Q: What is the target, and where does the binder sit?

A: It is a DUF1843 domain-containing protein, possibly just one domain of it. A nanobody is modelled against its helices and the loop between them. All structures and binding effects described here are computed, and none is measured.

Q: These are the sequences, each numbered sequentially rather than by an antibody scheme.

Target: MKNFANAEFSPEVIDLMTIALEAAVATLPEPVHSSHVNALAESILRTAGAGERDILNLQRIALMELQLATRN

Starting nanobody: DVQLVESGGGLVQPGGSLRLSCAYSGSIFDPRVMDWYRQAPGKERELVAGIIIYGTSGADSTNYADSVKGRFTISRDSAKNTVYLQMNSLKPEDTAVYYCNALFIDSNLMSSYWGQGTQVTVSS

Predicted starting complex, target first:
Amino acid sequence: MKNFANAEFSPEVIDLMTIALEAAVATLPEPVHSSHVNALAESILRTAGAGERDILNLQRIALMELQLATRN
Amino acid sequence: DVQLVESGGGLVQPGGSLRLSCAYSGSIFDPRVMDWYRQAPGKERELVAGIIIYGTSGADSTNYADSVKGRFTISRDSAKNTVYLQMNSLKPEDTAVYYCNALFIDSNLMSSYWGQGTQVTVSS
Repeated sequence: MKNFANAEFSPEVIDLMTIALEAAVATLPEPVHSSHVNALAESILRTAGAGERDILNLQRIALMELQLATRN
Repeated sequence: DVQLVESGGGLVQPGGSLRLSCAYSGSIFDPRVMDWYRQAPGKERELVAGIIIYGTSGADSTNYADSVKGRFTISRDSAKNTVYLQMNSLKPEDTAVYYCNALFIDSNLMSSYWGQGTQVTVSS
């Protein structure tokens, strides 16, 4: 199991990541499942860690990855 | 640095109860999400229960795996920086290492942490 810490990100980047996460969570059907929120956050942490800074890209990649993980 | 410490595991007979605790430290904020997972020998880790903490924005939201609904209850005590898993009517199938996982989100933090786990053994 792997911890994700955001010590490498500026406050401005963390704000973009938070906006992307909240936008992604807002598209989920209610009631929202806690593990889906966590999975979206982990995707955003990883994708931003790889250099992505566009809020819409962060959001879309996270939702795509969640969708693939839950299809089985 | 955030730390999560699980406690409350042990050996219990079928039909018994245990309460697991996940204490978090190193953050002045509550986690946004706290999940309990379990992993039995030779099996994949599975979600057991989760809580989304909205603070003053709304009531907490909880969810449970079908296999534990009605028997397990997740709750929190923010004054103690702790999330609990109350496990009732325990079955041998509940035997596993239980892990807590927390997602923290605020203006200067987005991070996910895992505890080291606590063993629960349900056996005669």

What does the first candidate, with nanobody mutations G50I and N108L, do?

A: The modelled interaction gets much weaker than that of the baseline, the best design so far. G50 in CDR2 grazes target S34, and N108 in CDR3 grazes target P11 and I14. The candidate has no reliable pose, and neither mutation can be blamed separately.

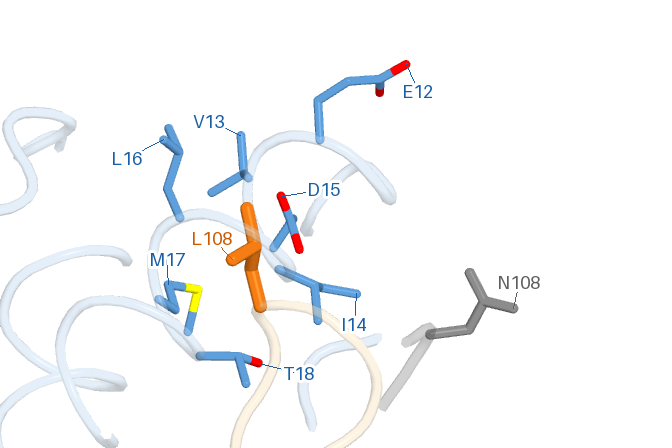
N108L overlaid on the baseline pose near target I14 and M17, with the old side chain gray, the new one orange and target residues blue. Throughout, dashed lines are the polar contacts of just the one model drawn; the description keeps to bonds found in a majority of the models.

Q: What about D35Q with M110L?

A: The calculation strongly disfavors them. D35 in CDR1 hydrogen-bonds to target S34, while M110 in CDR3 lies against target M17, T18, L21 and L45. Either longer glutamine or branched leucine might fit poorly, but the complex is too uncertain to tell.

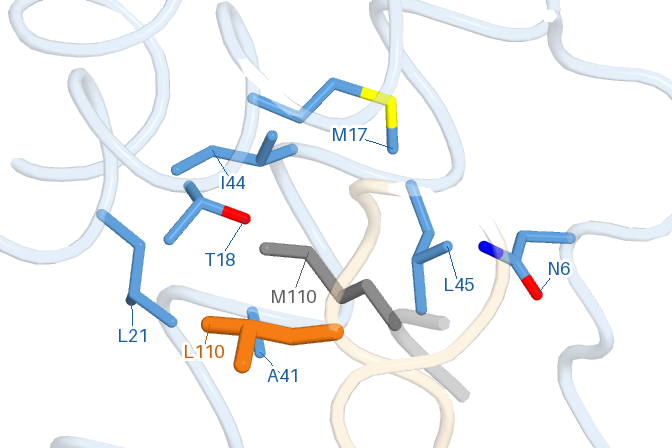
M110L overlaid on the baseline pose near target M17, L21 and L45.

Q: And V33W with I52W?

A: The modelled interaction weakens greatly. V33 in CDR1 touches target S34 and V37, and I52 in CDR2 touches target V32 and S34. No dependable pose emerges, perhaps because two tryptophans overcrowd this patch.

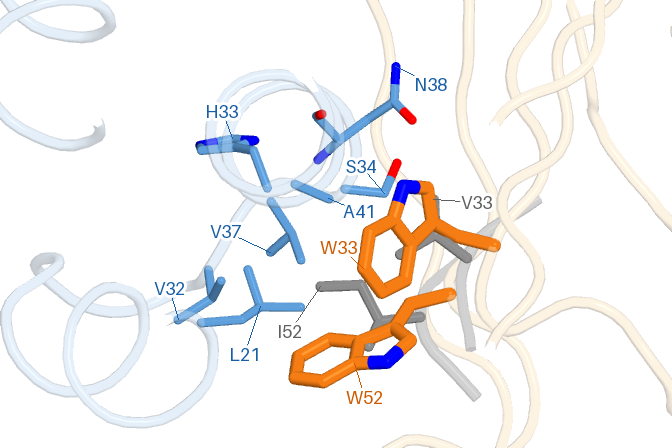
V33W and I52W near target V32, S34 and V37.

Q: How do L103D and S112G fare?

A: They are heavily disfavored by the calculation. In CDR3, L103 covers target A41, while S112 hydrogen-bonds to target E42 and the F4 backbone. Burying a charge or loosening the loop could be costly, though the placement is too doubtful to check.

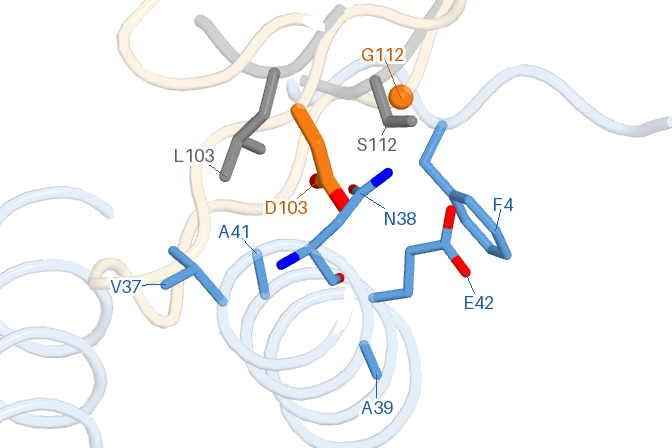
L103D and S112G overlaid on the baseline pose near target F4, A41 and E42.

Q: What does I52L do alone?

A: The modelled interaction gets weaker. Leucine keeps target V32 but trades S34 for V37. Since the two side chains are the same size, shape probably matters, with isoleucine's branch near the backbone fitting better.

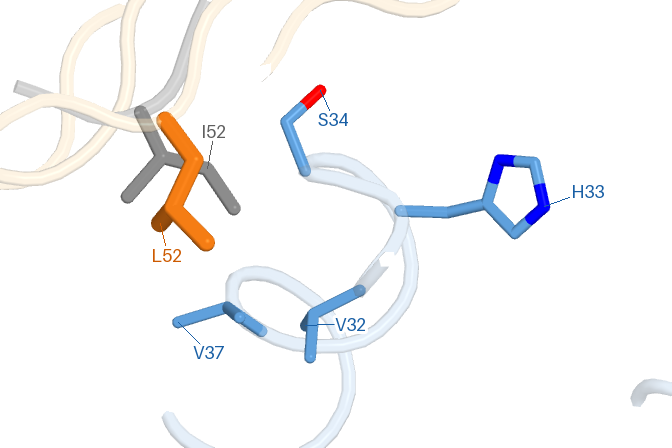
I52L near target V32, S34 and V37.

Q: What about D35N with S107G?

A: The calculation disfavors them by a wide margin, leaving no trustworthy pose. Asparagine removes the charge from D35, the partner of target S34. Glycine adds flexibility where S107 in CDR3 skims target P11 and I14. Either could be responsible.

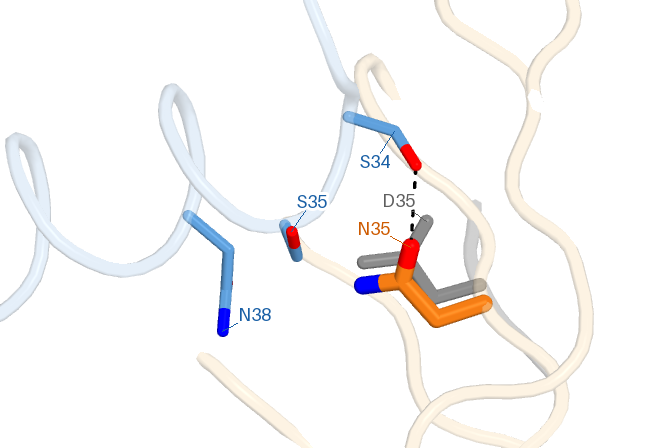
D35N near target S34, S35 and N38.

Q: And D35Y with S111G?

A: The modelled interaction is far weaker, with no settled placement. A ring replaces the aspartate bonded to target S34, and CDR3 loses a serine lightly touching target F4, A5, N6 and L45. D35 looks sensitive, but each replacement comes with another mutation.

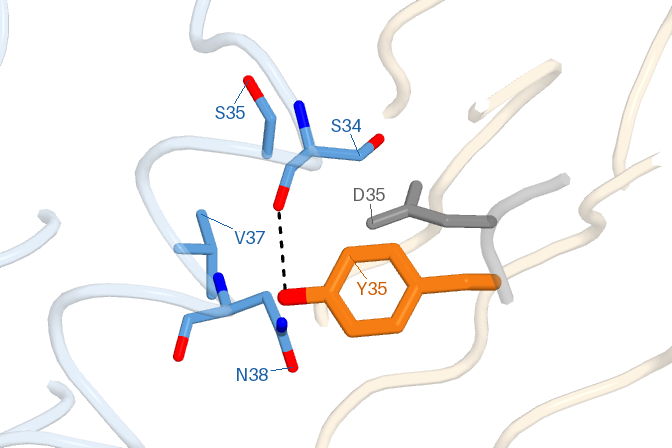
D35Y near target S34, V37 and N38.

Q: How do N101Y and L103I fare?

A: The calculation strongly disfavors this CDR3 pair. N101 hydrogen-bonds to target N38, and L103 rests against target A41. Added bulk or shifted branching may disturb the fit to that helix, although no credible pose shows how.

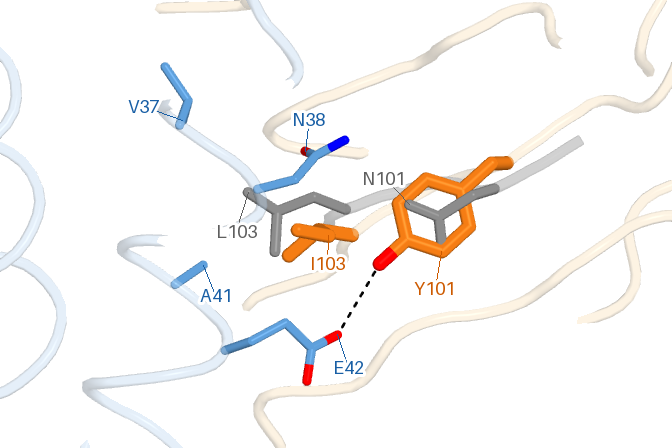
N101Y and L103I near target N38 and A41.

Q: What does G50H do alone?

A: The modelled interaction gets much weaker, and the pose becomes unreliable. Glycine only brushes target S34, so its value may lie in leaving space that histidine would fill.

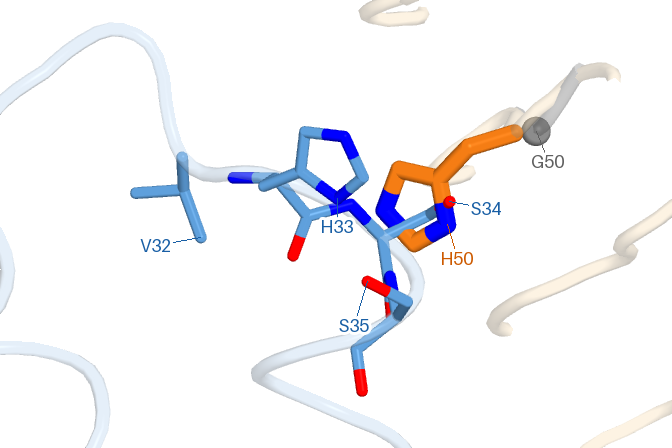
G50H overlaid on the baseline pose near target H33 and S34.

Q: And M110F?

A: The modelled interaction gets much stronger, and this becomes the baseline. Phenylalanine keeps methionine's contacts with target M17, T18, L21 and L45 and adds A41 and I44. Its broad ring probably fills the hydrophobic groove between the helices more completely. Nanobody I52 also gains target V37.

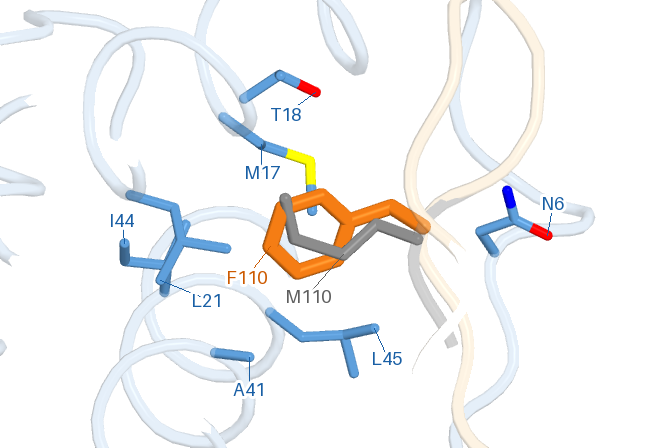
M110F near target M17, L21, A41, I44 and L45.

Q: What about S111L?

A: It is disfavored by the calculation. Serine grazes target F4 and A5, whereas leucine presses against A5, and nanobody L103 and F110 gain target F4. These added contacts do not explain the setback.

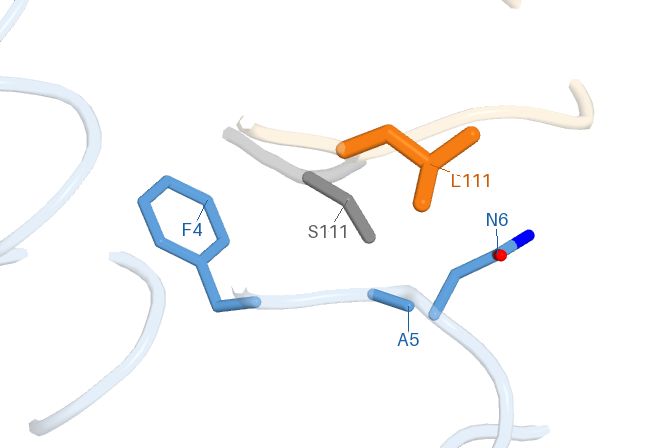
S111L near target F4, A5 and N6.

Q: And F110M with S112N?

A: The modelled interaction weakens sharply. Methionine keeps the ring's partners except target T18, while asparagine gives up serine's contact with target F4 and only skims N3 and N38. Losing the ring probably contributes, given the M110F result.

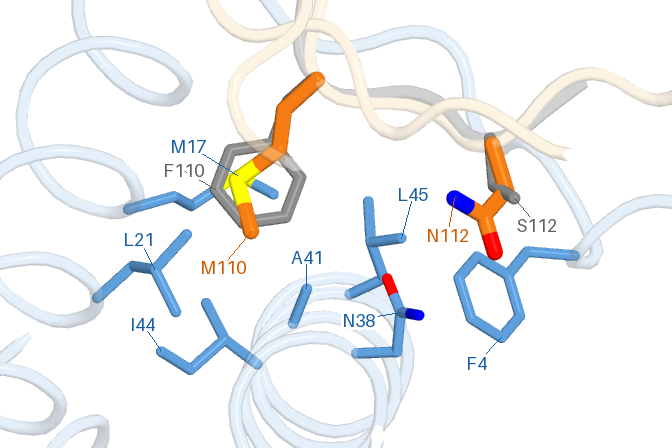
F110M and S112N near target F4, L21, N38 and L45.

Q: How do G50A and S111L fare together?

A: The calculation heavily disfavors them. The light contacts with target S34, F4 and A5 give way to an unresolved pose. S111L alone is less damaging, suggesting that even a methyl group at nanobody position 50 is unwelcome.

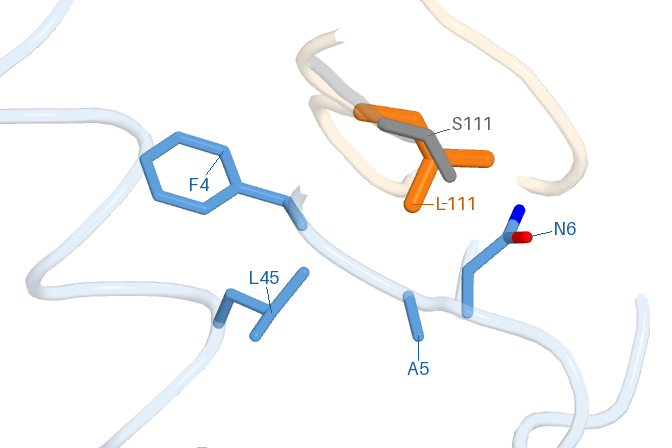
S111L overlaid on the baseline pose near target F4 and A5.

Q: What does Y54W do?

A: The modelled interaction is about unchanged, so the baseline stays. This CDR2 tyrosine grazes target V32, while tryptophan lies against V25 and V32. Nanobody S111 gains target A5, but V33 loses target S34 and S61 loses its hydrogen bond to the target V32 backbone. The changes may cancel.

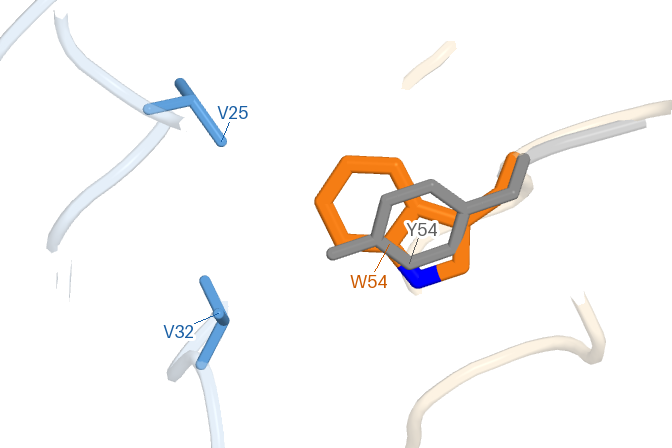
Y54W near target V25 and V32.

Q: And I52V with L109R?

A: The calculation favors them, and both enter the baseline. Valine keeps target V32, S34 and V37 but drops H33. In CDR3, arginine skims target N6 and I14 just as leucine does. Nanobody T56 gains target V25 and a hydrogen bond to E30. The smaller branched residue may let CDR2 settle closer, but neither mutation is isolated.

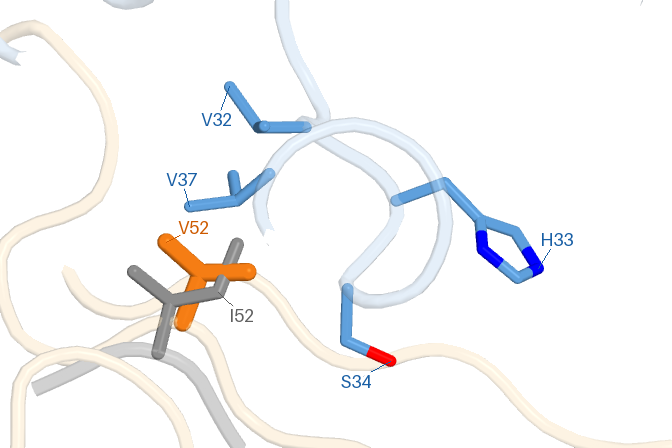
I52V near target V32, H33, S34 and V37.

Q: What about G58R?

A: The calculation is essentially indifferent, and it is not kept. This CDR2 glycine has no steady partner, whereas arginine forms a salt bridge with target E30. However, nanobody T56 loses target V25 and E30, so one interaction seems to replace another.

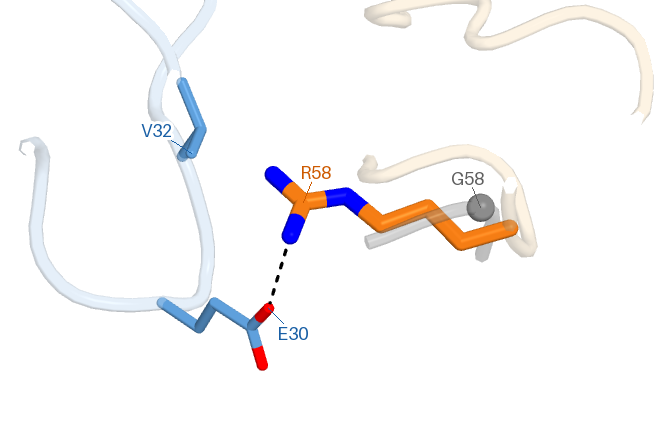
G58R near target E30 and V32.

Q: And N108F with Y113R?

A: The modelled interaction stays about level, as does the baseline. Nanobody position 108 keeps its hydrogen bond to target N6, which uses the backbone and needs no particular side chain. Arginine in CDR3 brushes target N3, like tyrosine, and also A5.

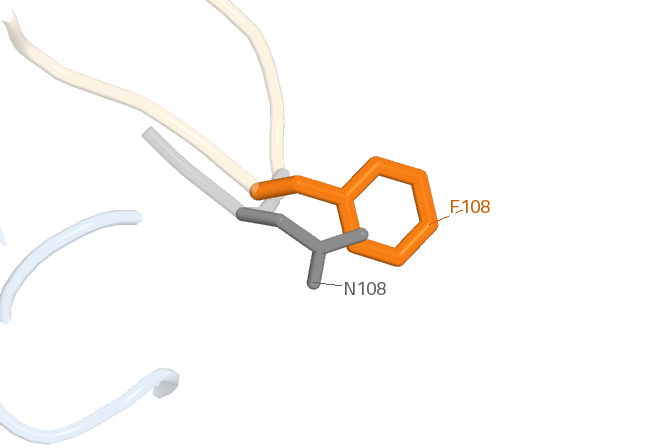
N108F, with no target residue close enough to draw.

Q: How do T56K and D106Y fare?

A: They are neither favored nor disfavored by the calculation, and are left out. Lysine trades threonine's target V25 contact and E30 hydrogen bonds for bonds to the A26 and L28 backbone. In CDR3, aspartate only grazes target I14 and T18, while tyrosine covers T18 and hydrogen-bonds to E22. With smaller shifts elsewhere, gains and losses apparently balance.

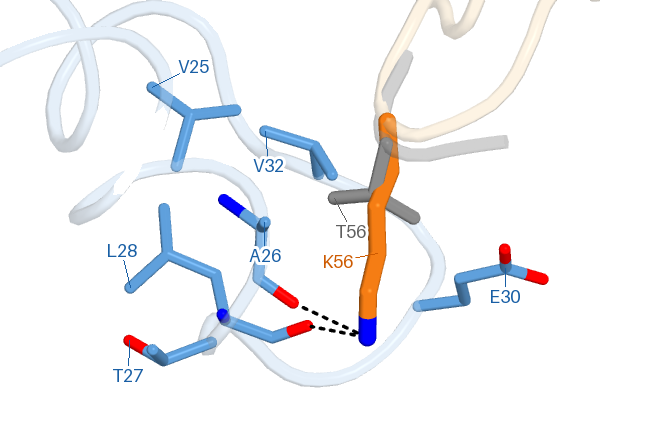
T56K near target V25, A26, L28 and E30.

Q: What about I105S with S112F?

A: The modelled interaction gets stronger, and both are kept. In CDR3, serine replaces isoleucine's contacts with target T18 and L21 with a hydrogen bond to T18. Phenylalanine gives up target F4, including the backbone bond, to lie along N38, A41, E42 and L45. Nanobody S61 loses target P31 and its bond to V32. Wider helix coverage may outweigh these losses, though the credit cannot be divided.

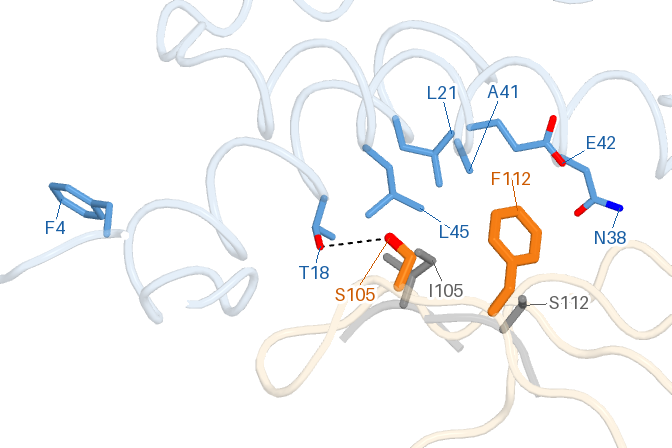
I105S and S112F near target T18, N38, A41, E42 and L45.

Q: Which design is best overall?

A: The one carrying I52V, I105S, L109R, M110F and S112F. Its modelled interaction is much stronger than the starting design's, and its interface is predicted with confidence.

Final nanobody: DVQLVESGGGLVQPGGSLRLSCAYSGSIFDPRVMDWYRQAPGKERELVAGIVIYGTSGADSTNYADSVKGRFTISRDSAKNTVYLQMNSLKPEDTAVYYCNALFSDSNRFSFYWGQGTQVTVSS

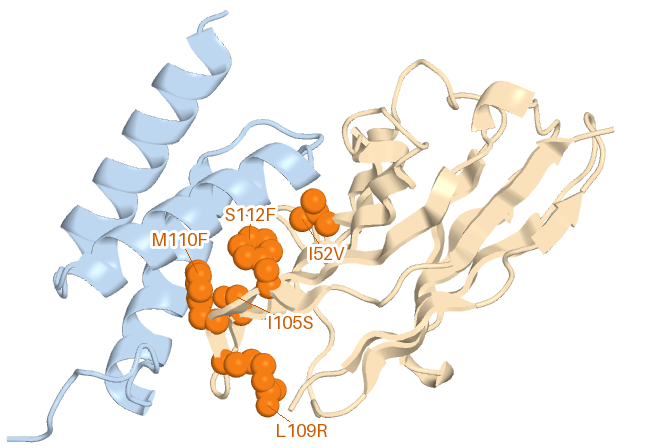
The final complex, with the target pale blue, the nanobody pale orange and side chains differing from the start as orange spheres.

Q: What does this target want from a binder?

A: The predictions most clearly favor an aromatic ring at nanobody position 110, between target M17, L21, I44 and L45. Beside it, the best design has hydrophobic L103 and F112 over target A41, and a small polar S105 bonded to target T18, although F112 and S105 are supported only as a pair.

Around target V32, S34 and V37, they favor compact branched residues, V33 and V52, with glycine at position 50. Polar partners complete the modelled interface: nanobody D35 with target S34 and N38, framework N63 with target H33 and S34, T56 and S57 with target E30, and R32 with target E22.

They argue against any side chain at position 50 and leucine at 52 or 111. Less certainly, since the evidence comes from pairs, they argue against bulk at 33 and 52 and against replacing D35, N101 or L103. Extra contacts at the edge bring no predicted gain when they displace existing ones.